The target is a thioesterase domain-containing protein, with this sequence: MSTISDHAAAHSRALLEHAYQRYCGLEMLEQSPGQCTCRLTVNADIDNLSQTLHGGVIYSMLDVTSMLATLPLLGPDEYALTNSFNTLLLSATPRDTEVLFHAKVIRDGRNLMFTQAEAWRVNADGSQTRIASAQLSKFRLKREW

The starting design is a 67-residue minibinder: GKSFDDQGWISEEHYKKFDELDDLFDELLPDYGEDPDKVDFEDLKKLNSEVSKADAELQKAKLDYLN

In silico complex, binder last:
């Protein structure tokens, strides 16, 4: 198992503890360089008028999970900004359902990092259904300020 | 850098595209991190268009592979 640097671990904690992630109930289950898995449970605070997980929360948590996969690959003076985000929503998820977010960095370039992410709901019978698929790119930048 | 962890759906053409886009960034936006105000909007727009297209093509390739 790869060791996550202190800088990356601190940044990841700060991201997960930010008010929006806490409001959505996001929890990180696993992180290694270039990979991350998170979870949440759908509740009334993050559903839509149909009582299914809000699409915007799905978009946001895919991006957050993608960033958590990315952070261990960045140097201490670097940051990443999502530049392109292609997402397809594939299936609705009702309240009280667990959702898993998986992200993987598929290219760690000098300037561009490409990641893919997926969201899956855990059904009552234990099976899983893919509810979203995302392809993202990020600029790798040095902090100048 | 070639990746061997692609799970079978990322082609050699995709890896070549990643390299080409990385080089295009160097060509069009060498000062982005240092001074974003030096960046020509048309250069940023050109890079973003190519990256967005590549992301869409990767998404399609992934879904075609899984289905």
């Amino acid at each position: 198992m790869s060791t996550i640097s202190d800088h990356a671990a601190a940044h990841s904690r700060a991201l997960l503890e930010h008010a929006y992630q806490r409001y959505c109930g996001l929890e990180m289950l696993e992180q290694s360089p270039g990979q991350c898995t998170c979870r949440l449970t759908v509740n009334a605070d993050i559903d839509n008028l149909s009582q299914t997980l809000h699409g915007g929360v799905i978009y946001s948590m895919l991006d957050v999970t993608s960033m958590l996969a990315t952070l261990p690959l960045l140097g201490p003076d670097e940051y990443a900004l999502t530049n392109s985000f292609n997402t397809l929503l594939l299936s609705a998820t009702p309240r009280d359902t667990e959702v898993l977010f998986h992200a993987k960095v598929i290219r760690d370039g000098r300037n561009l990092m490409f990641t893919q992410a997926e969201a899956w709901r855990v059904n009552a019978d234990g099976s899983q259904t893919r509810i979203a698929s995302a392809q993202l790119s990020k600029f790798r930048l040095k902090r100048e300020w | 850098g070639k990746s061997f962890d692609d799970q079978g759906w990322i082609s050699e053409e995709h890896y070549k595209k990643f390299d080409e886009l990385d080089d295009l960034f160097d060509e069009l936006l060498p000062d982005y991190g240092e001074d974003p105000d030096k960046v020509d909007f048309e250069d940023l727009k050109k890079l973003n268009s190519e990256v967005s297209k590549a992301d869409a093509e990767l998404q399609k390739a992934k879904l075609d592979y899984l289905n």

All structures and effects on binding here are computed estimates, plausible but never measured.

The binder lays two helices across the target's strands. In helix 1, Phe18, Leu21 and Phe25 cover a hydrophobic strip formed by target Ile106, Leu112, Phe114 and Phe139. Binder Asp19, Asp23 and Asp26 form salt bridges with target Arg107 or Arg110, while Asp22 hydrogen-bonds to the target backbone from Arg110 to Leu112. Helix 2 makes polar contacts through Asn48, Asp55, Gln59 and Lys62. Each variant is compared with its parent, the best design so far.

## Variant 1

The predicted consequence of Asp22His/Glu34Asn/Leu58Glu is much weaker binding. No reliable pose emerges. Histidine probably cannot reproduce Asp22's hydrogen bonds to the target backbone, and Glu58 puts a charge where leucine rested on target Gln135, but these effects cannot be separated.

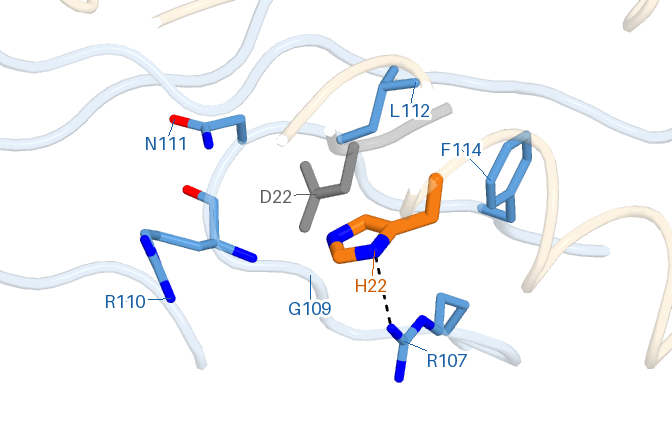
Asp22His beside target Arg110, Asn111 and Leu112, with the old side chain gray, the new one orange and target residues blue. Throughout, dashed lines are the polar contacts of just the one model drawn; the text goes by what most predictions agree on, which may be fewer bonds.

## Variant 2

There is reason to expect that Gly1Arg/Phe18Trp/Asp55Lys weakens binding. Trp18 loses phenylalanine's contact with target Ile106. Lys55 gains a hydrogen bond to target Asn86 but gives up those to Ser137. Either larger side chain may fit poorly against the strands.

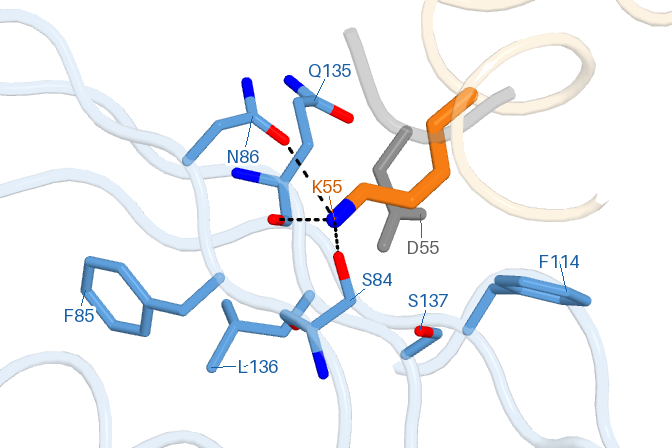
Asp55Lys with target Ser84, Asn86, Gln135 and Ser137.

## Variant 3

With Ile10Met, the modelled binder holds the target less tightly. Isoleucine sits against target Ile106, which methionine only grazes, and binder Asp55 loses hydrogen bonds to target Ser84 and Gln135. A branched side chain may seat this binder loop better than a flexible one.

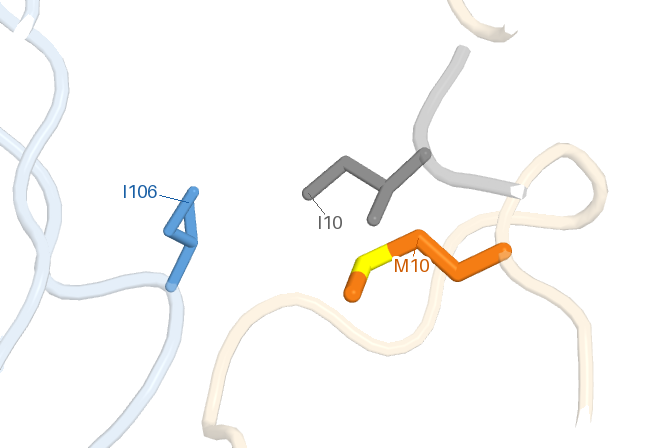
Ile10Met next to target Ile106.

## Variant 4

The computed result of Asp22Lys/Ser52Tyr/Asp55Ser is greatly weakened binding. The binder cannot be placed with confidence. Lys22 would bring a positive charge toward target Arg110, and Tyr52 may crowd target Ser84, though neither is tested alone.

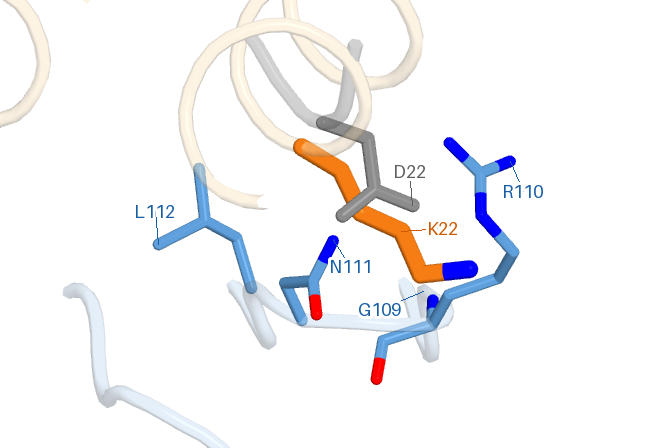
Asp22Lys laid onto the parent's pose, near target Gly109 to Leu112.

## Variant 5

Asp22Trp/Glu34His/Ala56Asn can be expected to make binding much weaker. Again the pose is uncertain. Binder Glu34 and Ala56 have little contact with the target, so suspicion falls on replacing Asp22's small carboxylate with a bulky ring.

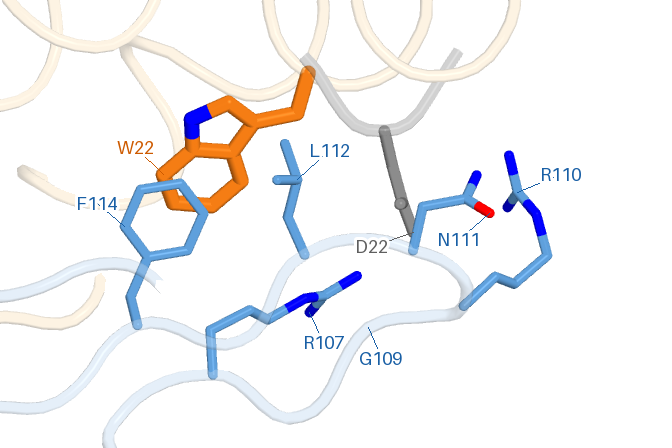
Asp22Trp laid onto the parent's pose, near target Arg107, Arg110 and Asn111.

## Variant 6

With Leu44Phe, the binder is predicted to bind less tightly. Both side chains contact target Phe139, and binder Leu63 and Leu66 even gain contacts with target Leu88 and Arg130. The contacts do not explain the decline.

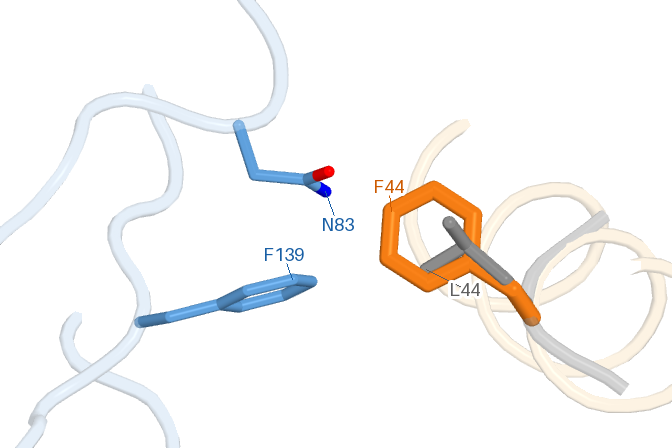
Leu44Phe with target Asn83 and Phe139.

## Variant 7

The expected consequence of Phe18Val/Asp19Lys/Asp23Tyr is a large loss of binding. There is no dependable pose to inspect. The substitutions remove acids that pair with target Arg107 and Arg110 and shrink a hydrophobic contact, so charge and packing probably both suffer.

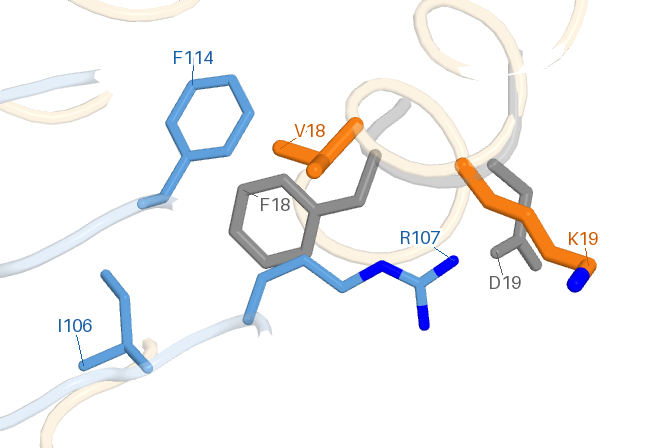
Phe18Val/Asp19Lys with target Ile106, Arg107 and Phe114.

## Variant 8

There is reason to expect that Asp5Phe strengthens binding. Aspartate only brushes target Lys104, whereas phenylalanine lies against target Gln35, and binder Gln7 now reaches target Ile106. The ring plausibly gives the N-terminal loop more surface to bury. This variant becomes the parent.

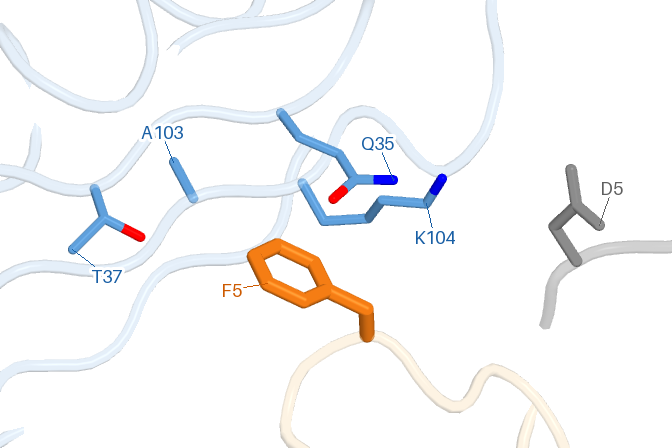
Asp5Phe near target Gln35 and Lys104, with the old binder laid onto the new pose.

## Variant 9

With Phe25Tyr/Val51Ile/Asp55Leu, the modelled binder holds the target much more tightly. Tyr25 keeps the old ring's partners, and Ile51 settles against target Leu112, which valine only skimmed. Leu55 trades aspartate's hydrogen bonds for packing against target Ser84, Phe114, Gln135 and Leu136.

Burying leucine should cost less than burying a charge, which may explain the gain, although no substitution is isolated. All three are carried forward.

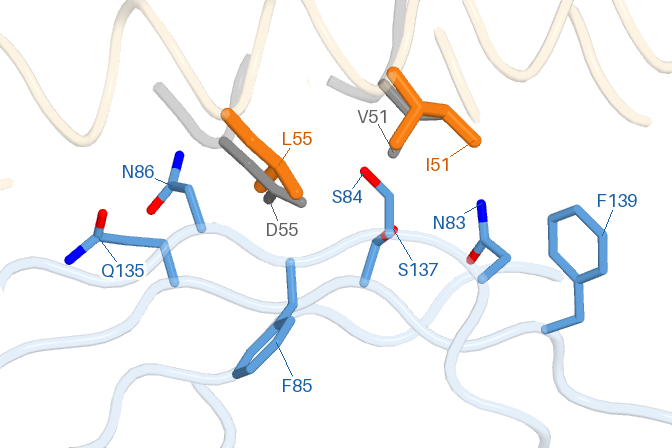
Val51Ile/Asp55Leu with target Ser84, Asn86, Gln135 and Ser137.

## Variant 10

The predicted consequence of Asp35Glu is essentially preserved binding. Neither acid in this binder loop makes lasting contact with the target, so the extra length presumably matters little. The parent keeps Asp35.

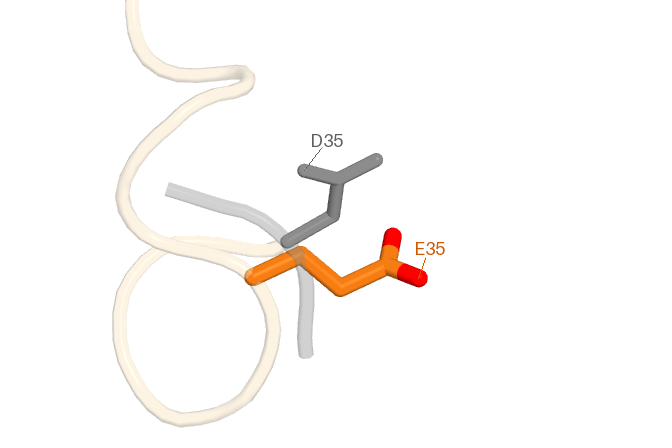
Asp35Glu, with no target residue close enough to draw.

## Variant 11

Ser3Gln/Tyr25His/Ile51Tyr is expected to make binding far weaker. His25 hydrogen-bonds to target Asn111 but loses contact with Leu112. Tyr51 still meets that leucine, though its bulk may be awkward there. The binder's N-terminal loop also rearranges, with Phe4 leaving target His102 and Ala103, so several causes are possible.

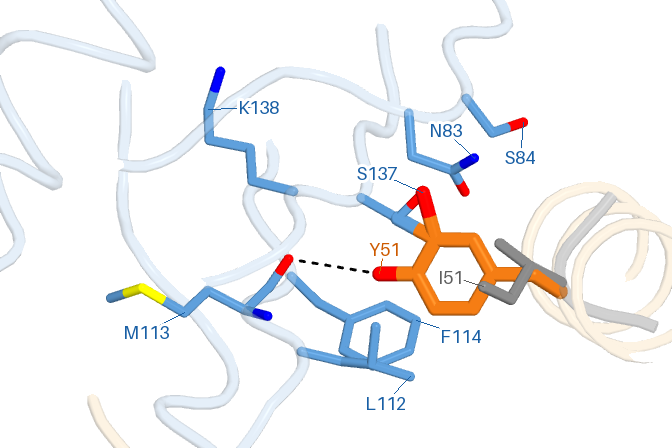
Ile51Tyr among target Ser84, Leu112, Phe114 and Ser137.

## Variant 12

With Leu21Phe/Gly33Ser/Ser52Thr, the binder is computed to bind far less tightly. Each new residue adds contact: Phe21 with target Leu112, Ser33 with target Lys142 and Thr52 with target Ser84. However, binder Asp22 loses a hydrogen bond to target Asn111, and binder Tyr15 leaves target Arg107. The added bulk may unseat helix 1.

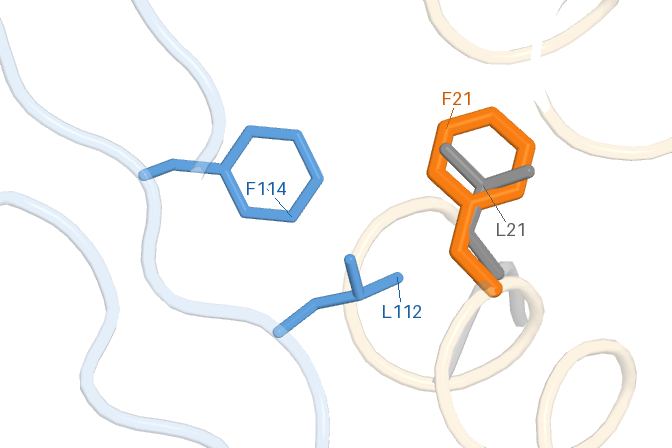
Leu21Phe with target Leu112 and Phe114.

## Variant 13

The modelled effect of Lys2Ala/Asp22Leu/Leu66Ile is sharply weakened binding. No trustworthy pose is found. A leucine side chain cannot accept Asp22's hydrogen bonds from the target loop, which fits the earlier replacements at this position, though the accompanying substitutions may contribute.

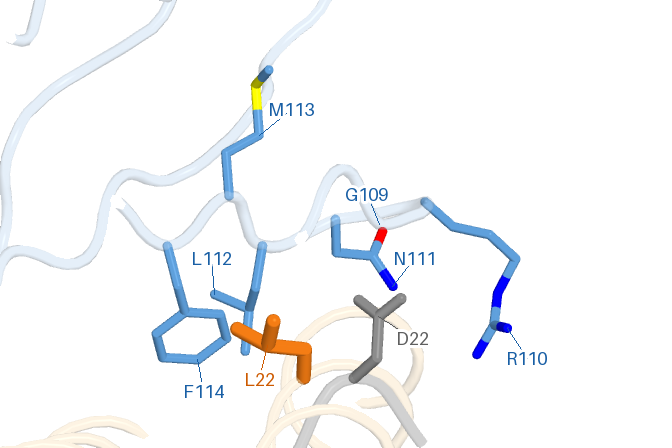
Asp22Leu laid onto the parent's pose, near target Arg110, Asn111 and Leu112.

## Variant 14

Phe18Ile is expected to leave binding about as strong as before. Isoleucine keeps target Arg107 and Phe114 but loses Ile106. New contacts elsewhere, including a hydrogen bond from binder Gln7 to target Gln116, may compensate. The parent is unchanged.

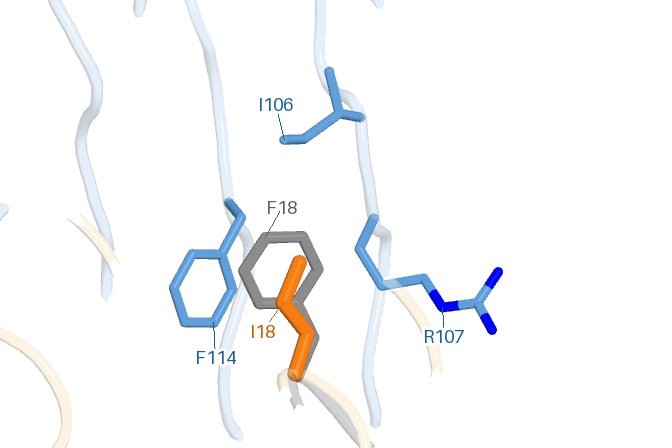
Phe18Ile with target Ile106, Arg107 and Phe114.

## Variant 15

With Ile10Leu/Phe18Met/Asn48Gln, the binder is predicted to bind more tightly. Leu10, still branched, stays on target Ile106, and Met18 retains phenylalanine's partners. Gln48 keeps the hydrogen bond to target Asn83 and adds packing and a bond to its backbone. Its longer reach is a plausible but unisolated cause. All three substitutions enter the parent.

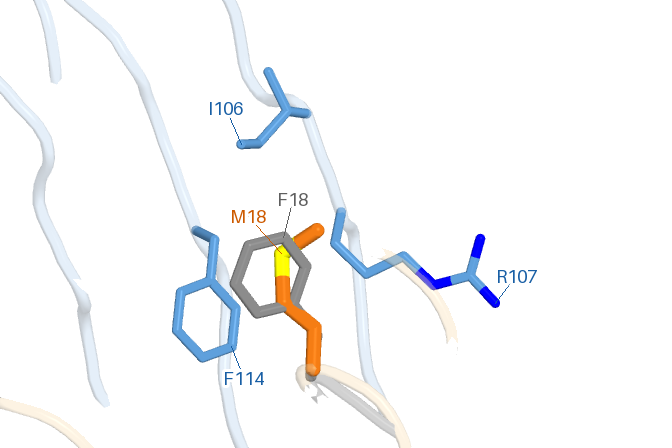
Phe18Met with target Ile106, Arg107 and Phe114.

## Variant 16

The computed consequence of Asp19Thr/Leu44Pro/Leu63Tyr is much weaker binding. Thr19 reduces the salt bridge with target Arg107 to a hydrogen bond. Pro44 and Tyr63 lose the leucines' contacts with target Phe139 and Leu88, respectively, and proline may also distort helix 2.

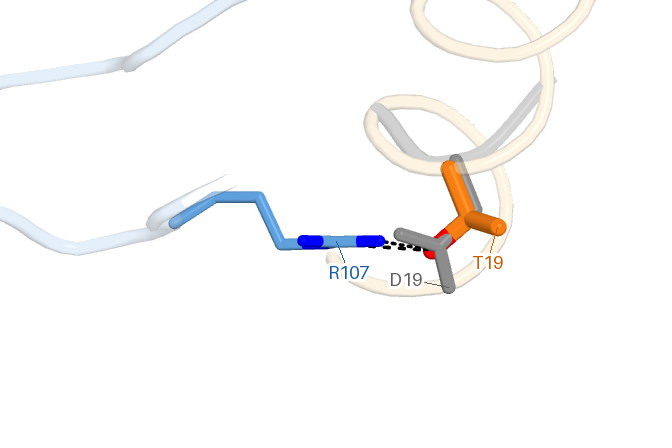
Asp19Thr beside target Arg107.

## The resulting design

The best design is variant 15, which carries Asp5Phe/Ile10Leu/Phe18Met/Phe25Tyr/Asn48Gln/Val51Ile/Asp55Leu. Its interface is modelled with confidence, and it is predicted to bind far better than the starting design.

Its sequence is: GKSFFDQGWLSEEHYKKMDELDDLYDELLPDYGEDPDKVDFEDLKKLQSEISKALAELQKAKLDYLN

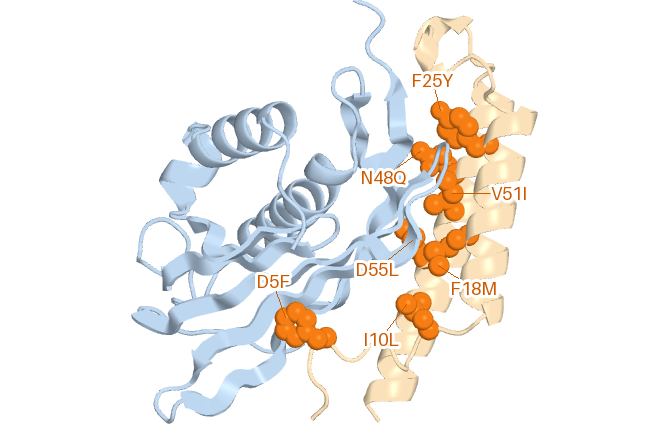
The final complex, with the target pale blue, the binder pale orange and side chains that differ from the start as orange spheres.

## What the target wants

The predictions favor an acidic face on helix 1, with Asp22 against the target backbone from Arg110 to Leu112, and Asp19, Asp23 and Asp26 facing target Arg107 and Arg110. Every variant lacking Asp22 loses a reliable pose, although each also carries other substitutions.

Over the strands, they favor aliphatic side chains of moderate size at binder positions 21, 44, 51 and 55, with phenylalanine or tyrosine at 25. Position 18 accepts phenylalanine, isoleucine or methionine. Binder Gln48 and Gln59 supply hydrogen bonds to target Asn83, Asn86 and Ser133. In the N-terminal loop, the favored arrangement has a branched residue at 10 and rings at 4 and 5, both of which end up against target His102.

The predictions argue against methionine at 10 and phenylalanine at 44. Less directly, since the evidence comes from combined substitutions, they discourage removing the helix 1 acids, placing large rings at 21 or 51, burying a charge at 55 and putting proline in helix 2.